A methionine on a β-strand, with acidic residues to either side, marks the site examined here on the ATP synthase epsilon chain from Eubacteriales. The binder is a nanobody, numbered sequentially along its chain. All structures are models, and their effects on binding are computed estimates, untested by experiment.

Target: MEDRIHLCVMTSAGVKYEKIVHYAGLPLEDGDAGILAGHAPLLAAVRDGPVKCEFGNMTEYVCVGNGVVDVLENSVTLLVRAAEAAQDIDLSRAEASERRARERIERKEATTDMLRAKASLQRALARKKTYRLSSEKTPG

Starting nanobody: QVQLVESGGGLVQAGGSLRLSCAASGFTISRMNGYWYRQAPGKEREWVAAILGFRGITEYADSVKGRFTISRDNAKNTVYLQMNSLKPEDTAVYYCYVSRFTSYWGQGTQVTVSA

Folding the sequences together gives this model.
């Protein structure tokens, strides 16, 4: 109880990840934040990136899109536009998405297309980073 | 003794309304995440609505947004699902689920919407 945080990651498709953890590392827009039990109330913007989840001797990562996080009374709830557990990430697909986004940016299309392309790039980079972090935890 | 019991299901005509209740005993739901799920015959269980934590932030599946409302009455220790403008495709067994440091599923209540 005292060392525990209830972590919940939701998108518009429902709950994507739910776990009891002792530490949650969050990709906030203004810098990374570590949440431990007893953390003060916090409502903050979340950027594309990995959420780090530590429980027991285990570490898991969840790649999230931008959104918000609410920290209150040892509950951490992320409401984000996308969420994908590291074990579900297809690296080849993330690399393809990155290449497509970079190509669109290089073509210097209309401003609306440029914003969309840059957002797609950030999503792809976040997925690659999350995959890499998860893979490095088990070098063998 | 811990229980989570749904009620309020039944047969209703299309366009009608039902209110489902999910009553908890043996534990307090006011700080938990509360959810409704549903499962139609031959289909996978799907999420319908959520009421999150003490703040009570609500979220809905696109298929029910604007028609269904999840709420919580802490004095009665109960989560509700108000279902309006019901359609035949809303026919399913509806399940209550609550979670925080422990989690509980209800047994389900049948909702049948006739054309």
């Amino acid at each position: 109880m005292e060392d525990r945080i209830h972590l919940c990651v939701m998108t518009s498709a429902g709950v994507k990840y739910e776990k009891i953890v002792h530490y949650a590392g969050l990709p906030l827009e203004d810098g990374d934040a570590g949440i431990l039990a007893g953390h003060a109330p916090l409502l903050a913007a979340v950027r594309d990136g990995p959420v780090k989840c530590e429980f027991g001797n285990m570490t898991e990562y969840v790649c999230v899109g931008n959104g918000v996080v609410d920290v209150l009374e040892n509950s951490v709830t992320l409401l984000v536009r996308a969420a994908e557990a590291a074990q579900d990430i297809d690296l080849s697909r993330a690399e393809a998405s990155e290449r497509r986004a970079r190509e669109r940016i290089e073509r210097k299309e209309a401003t609306t297309d440029m914003l969309r392309a840059k957002a797609s790039l950030q999503r792809a980079l976040a997925r690659k980073k999350t995959y890499r972090l998860s893979s490095e935890k088990t070098p063998g | 003794q811990v229980q989570l019991v749904e009620s309020g299901g039944g047969l209703v005509q299309a366009g009608g309304s039902l209110r489902l209740s999910c009553a908890a005993s043996g534990f307090t739901i006011s700080r938990m995440n509360g959810y409704w799920y549903r499962q139609a015959p031959g289909k996978e269980r799907e999420w319908v609505a959520a009421i999150l934590g003490f703040r009570g932030i609500t979220e809905y599946a696109d298929s029910v947004k604007g028609r269904f409302t999840i709420s919580r009455d802490n004095a009665k220790n109960t989560v509700y699902l108000q279902m309006n403008s019901l359609k035949p495709e809303d026919t399913a067994v509806y399940y209550c689920y609550v979670s925080r440091f422990t989690s509980y599923w209800g047994q389900g209540t049948q909702v049948t919407v006739s054309a």

Each mutant is made from the running best, initially this starting design, and compared with it. Replacements are always in the binder.

Problem: In CDR1, Arg31 forms a salt bridge with target Glu73, and Tyr35 rests on target Val15. Is predicted binding enhanced by Arg31Tyr + Tyr35Asn?

Solution: No, diminished. Tyr31 finds no lasting contact, and Asn35 only grazes target Met10 and Val15. Losing the charge pair, the ring's packing or both could be responsible.

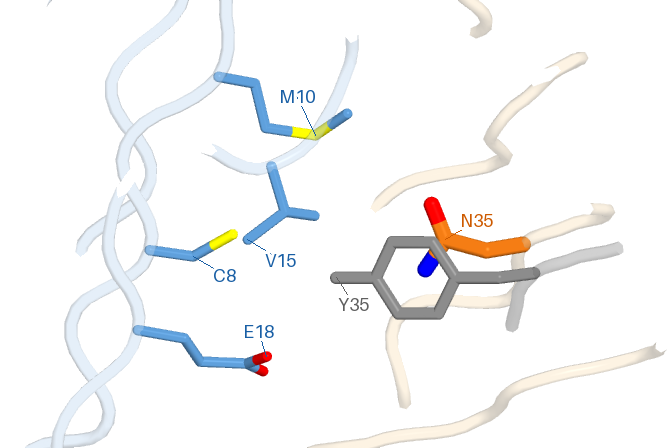
Tyr35Asn near target Cys8, Met10, Val15 and Glu18, with the old side chain gray, the new one orange and target residues blue. Dashes in these pictures mark polar contacts in a single prediction; the description keeps to bonds found in a majority of the models.

Problem: Arg55 in CDR2 pairs with target Asp70 and leans on target Leu72. What does Arg55Lys do to modeled binding?

Solution: It weakens it greatly. Lysine keeps both interactions, so the contacts do not explain the drop. Arginine's broad, flat guanidinium group may fit here in a way that charge alone cannot match.

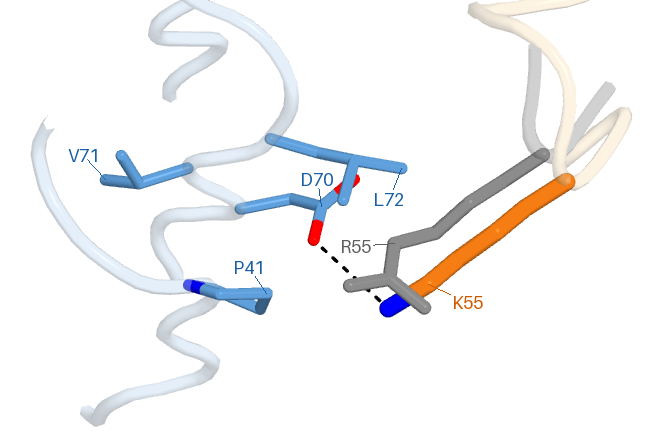
Arg55Lys beside target Asp70, Val71 and Leu72.

Problem: Leu52 in CDR2 lies against target Met10. So if I introduce Leu52Pro, does predicted binding go down?

Solution: Yes, it drops sharply, and no reliable complex emerges. Proline lacks leucine's reach and constrains the backbone, either of which could spoil the fit.

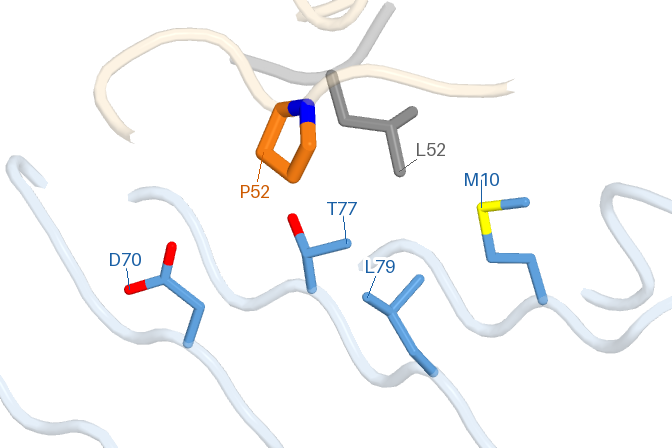
Leu52Pro near target Met10, Thr77 and Leu79.

Problem: Asn33 in CDR1 only brushes target His6, Cys8 and Glu18. Pick the word for the Asn33Thr mutant's expected binding: stronger or weaker?

Solution: Much weaker, with the binder's placement left uncertain. Such faint contacts offer no explanation, though threonine's branching close to the backbone may suit this spot poorly.

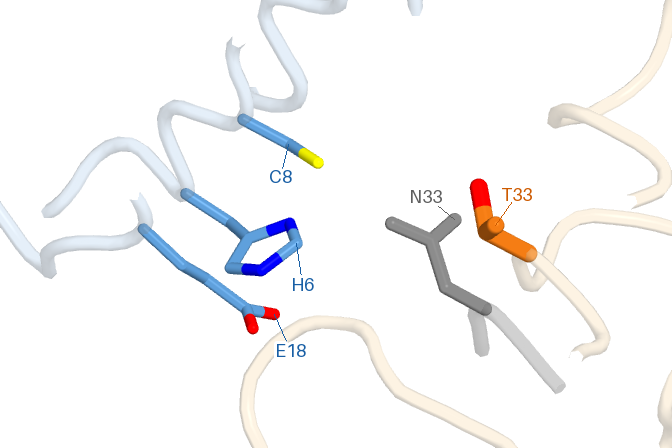
Asn33Thr near target His6, Cys8 and Glu18.

Problem: Ala50 in CDR2 sits against target Met10, while Tyr97 in CDR3 just reaches target Glu18. Is Ala50Gly + Tyr97Phe a predicted upgrade?

Solution: No, a steep downgrade, with no dependable binding position. A methyl group beside the methionine and a hydroxyl on a ring near the glutamate vanish together, so neither can be singled out.

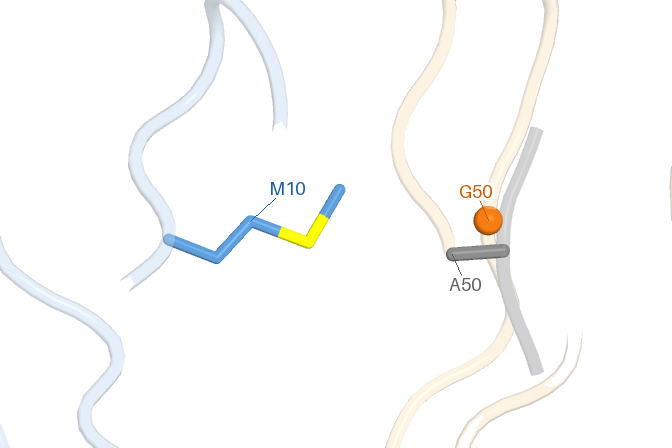
Ala50Gly beside target Met10.

Problem: Arg100 in CDR3 lies along target His6 and hydrogen-bonds to target Ser75 and the Glu73 backbone. Is computed binding enhanced by Arg100Asn?

Solution: No, diminished. Asn100 merely skims target His6, Ile20 and Ser75, and binder Arg55 loses target Leu72. Asparagine is probably too short to cover the histidine and reach the loop beyond.

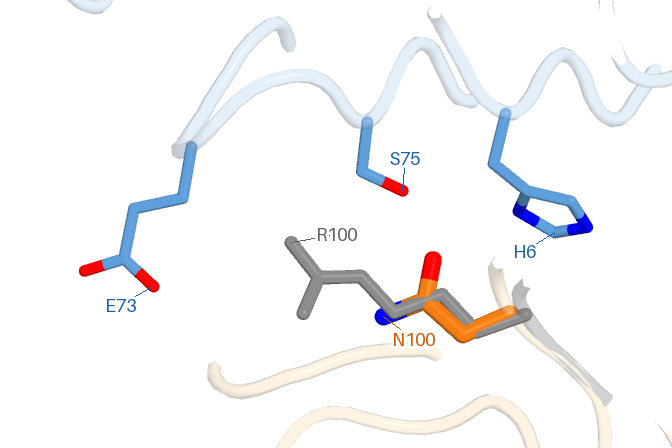
Arg100Asn near target His6, Glu73 and Ser75.

Problem: Leu52 covers target Met10, and Arg55 engages target Asp70 and Leu72. What does Leu52Val + Arg55Glu do to predicted binding?

Solution: It weakens it severely, leaving no credible arrangement of the two proteins. Valine shortens the hydrophobic contact, and glutamate would face a like charge in Asp70. Either may suffice.

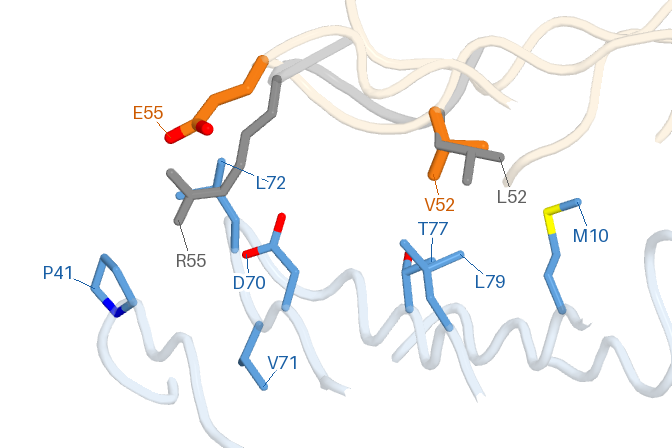
Leu52Val + Arg55Glu overlaid on the earlier design's pose, near target Met10, Asp70 and Leu72.

Problem: Take again Leu52, on target Met10, and Arg55, on target Asp70 and Leu72. So if I introduce Leu52Gly + Arg55Leu, does modeled binding go down?

Solution: Yes, it falls a long way, and the complex is again unresolved. Glycine offers the methionine no side chain, and leucine cannot form a salt bridge. Their separate effects are unknown.

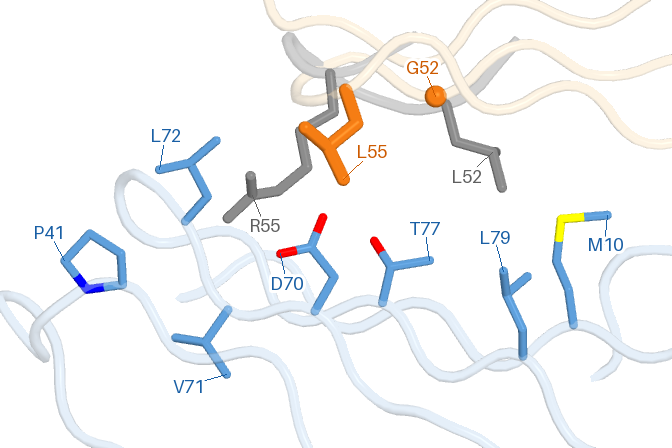
Leu52Gly + Arg55Leu overlaid on the earlier design's pose, near target Met10, Asp70 and Leu72.

Problem: Arg55 meets target Asp70 and Leu72, whereas Ser103 in CDR3 has no consistent partner. Is the Arg55Gly + Ser103Glu mutant predicted to bind more strongly or more weakly?

Solution: Far more weakly, without a trustworthy pose. Removing arginine is the likelier cause, since even lysine substitutes poorly, but Glu103 may contribute.

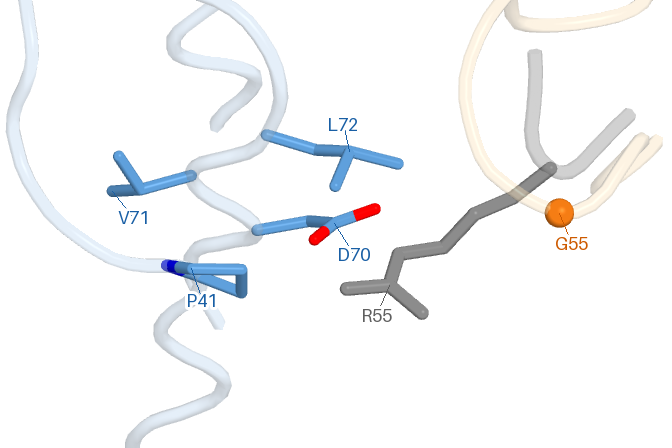
Arg55Gly overlaid on the earlier design's pose, near target Asp70, Val71 and Leu72.

Problem: Arg31 pairs with target Glu73; Arg100 contacts target His6, Ser75 and the Glu73 backbone. Is Arg31Asn + Arg100Lys a predicted upgrade?

Solution: Yes, an upgrade, and both replacements enter the running best. Asn31 hydrogen-bonds to Glu73. Lys100 gives up Ser75 but keeps His6 and the backbone bond, while binder Tyr35 picks up target Met10. Lysine apparently has the reach that asparagine lacks at position 100, although the gain cannot be assigned to either replacement.

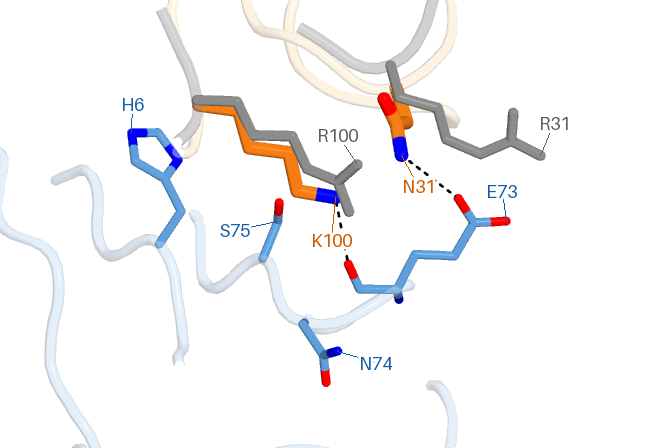
Arg31Asn + Arg100Lys near target His6, Glu73, Asn74 and Ser75.

Problem: Ser99 in CDR3 hydrogen-bonds to target Glu18. Is predicted binding enhanced by Ser99Thr?

Solution: Yes, enhanced, so Thr99 is carried forward. It makes only glancing contact with target His6 and Glu18, but binder Asn33 and Tyr35 now both hydrogen-bond to Glu18, and Tyr35 shifts its packing from Met10 to that glutamate. The added methyl may help by repositioning its neighbors.

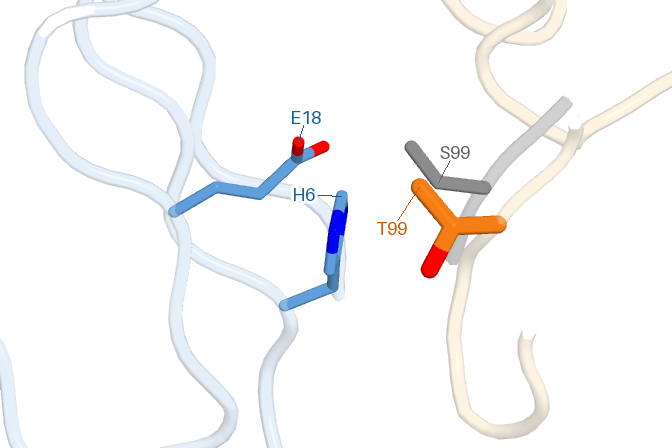
Ser99Thr beside target His6 and Glu18.

Problem: Phe101 in CDR3 nestles among target Arg4, Ile5, His6 and Ile20. What does Phe101Ser do to expected binding?

Solution: It weakens it drastically, and no convincing complex forms. A small polar side chain presumably cannot replace the ring's broad nonpolar surface.

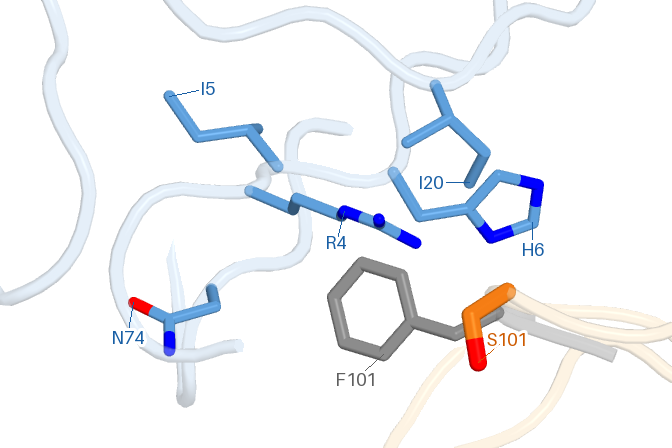
Phe101Ser near target Arg4, Ile5, His6 and Ile20.

Problem: Asn33 now touches target His6 and Tyr35 touches target Val15, and both bond to target Glu18. So if I introduce Asn33Tyr + Tyr35Leu, does computed binding go down?

Solution: Yes, it drops heavily. Tyr33 spreads over target His6, Cys8, Ser75 and Thr77, hydrogen-bonding to the last, while Leu35 scarcely reaches Val15. Binder Tyr97 and Thr99 take over bonding to Glu18. The new contacts apparently cannot make up for the original CDR1 arrangement, though either replacement could be the cause.

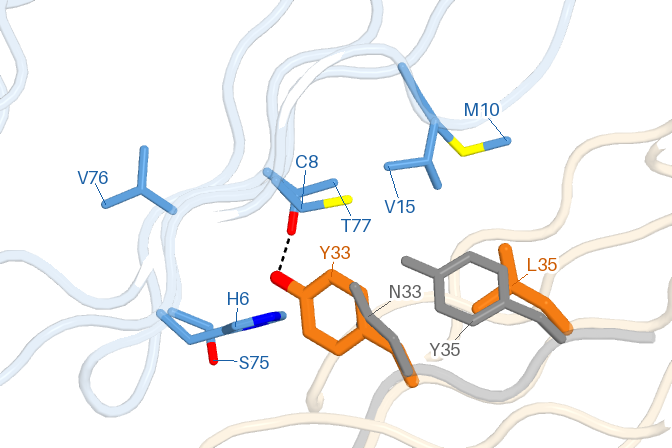
Asn33Tyr + Tyr35Leu near target His6, Cys8, Val15 and Thr77.

Problem: Phe54 in CDR2 rests on target Leu72. Pick the word for the Phe54Arg mutant's predicted binding: stronger or weaker?

Solution: Stronger, and Arg54 joins the running best. It stays against Leu72 and adds a salt bridge to target Glu73. Arginine probably suits this spot because its long stem meets the leucine while its charged tip meets the glutamate.

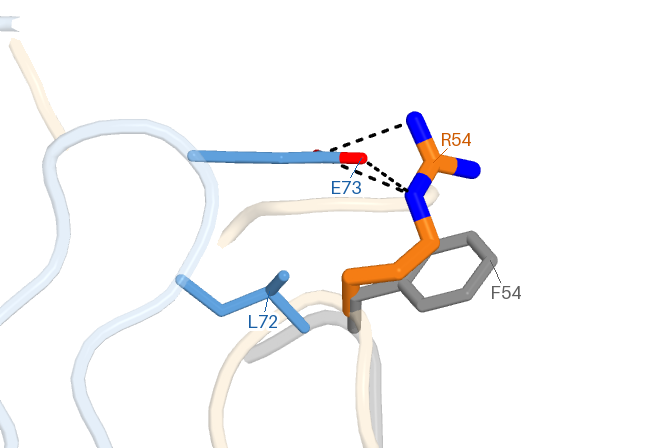
Phe54Arg beside target Leu72 and Glu73.

Problem: Glu59 in CDR2 lies against target Leu79. Is Glu59Ile a predicted upgrade?

Solution: No, more of a sidegrade, so Glu59 stays. Ile59 touches target Met10 instead, as does binder Tyr35. The mutant seems to trade one packing contact for others of similar worth.

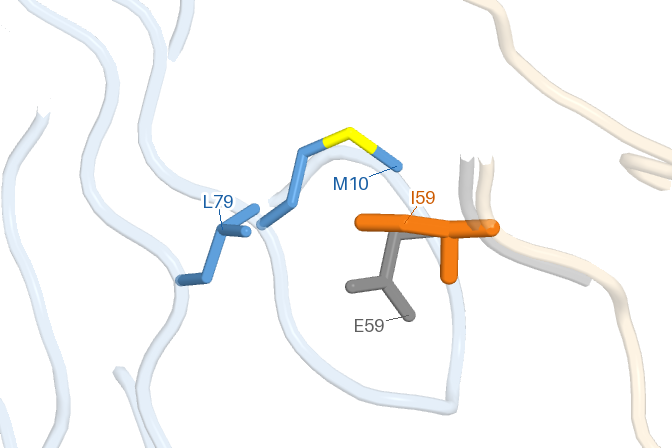
Glu59Ile near target Met10 and Leu79.

The best design overall carries Arg31Asn + Phe54Arg + Ser99Thr + Arg100Lys. Its interface is modeled with confidence, and it is predicted to bind far better than the starting nanobody.

Final nanobody: QVQLVESGGGLVQAGGSLRLSCAASGFTISNMNGYWYRQAPGKEREWVAAILGRRGITEYADSVKGRFTISRDNAKNTVYLQMNSLKPEDTAVYYCYVTKFTSYWGQGTQVTVSA

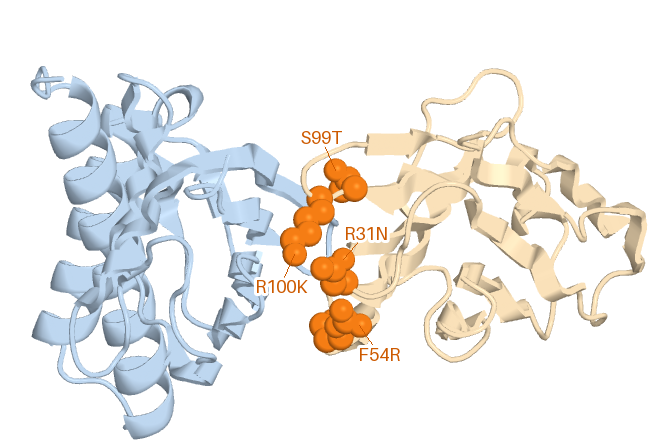
The final complex, with the target pale blue, the binder pale orange and side chains that differ from the start as orange spheres.

The predictions favor nonpolar cover for target Met10, supplied by framework Trp47, Ala50 and Leu52, and an aromatic ring at binder position 101 against target Arg4, Ile5, His6 and Ile20. They favor arginines at 54 and 55 for target Glu73 and Asp70, and a long, basic side chain at 100 to span target His6 and the Glu73 backbone. Target Glu18 is best served by hydrogen bonds from Asn33 and Tyr35, with Thr99 alongside. Position 59 tolerates glutamate or isoleucine, and Asn31 makes no steady contact in the final model.

The predictions argue against proline at 52, threonine at 33, asparagine at 100, serine at 101 and even lysine at 55. Shrinking the side chains around Met10 or replacing Tyr35 also looks unfavorable, though that evidence comes mostly from paired replacements.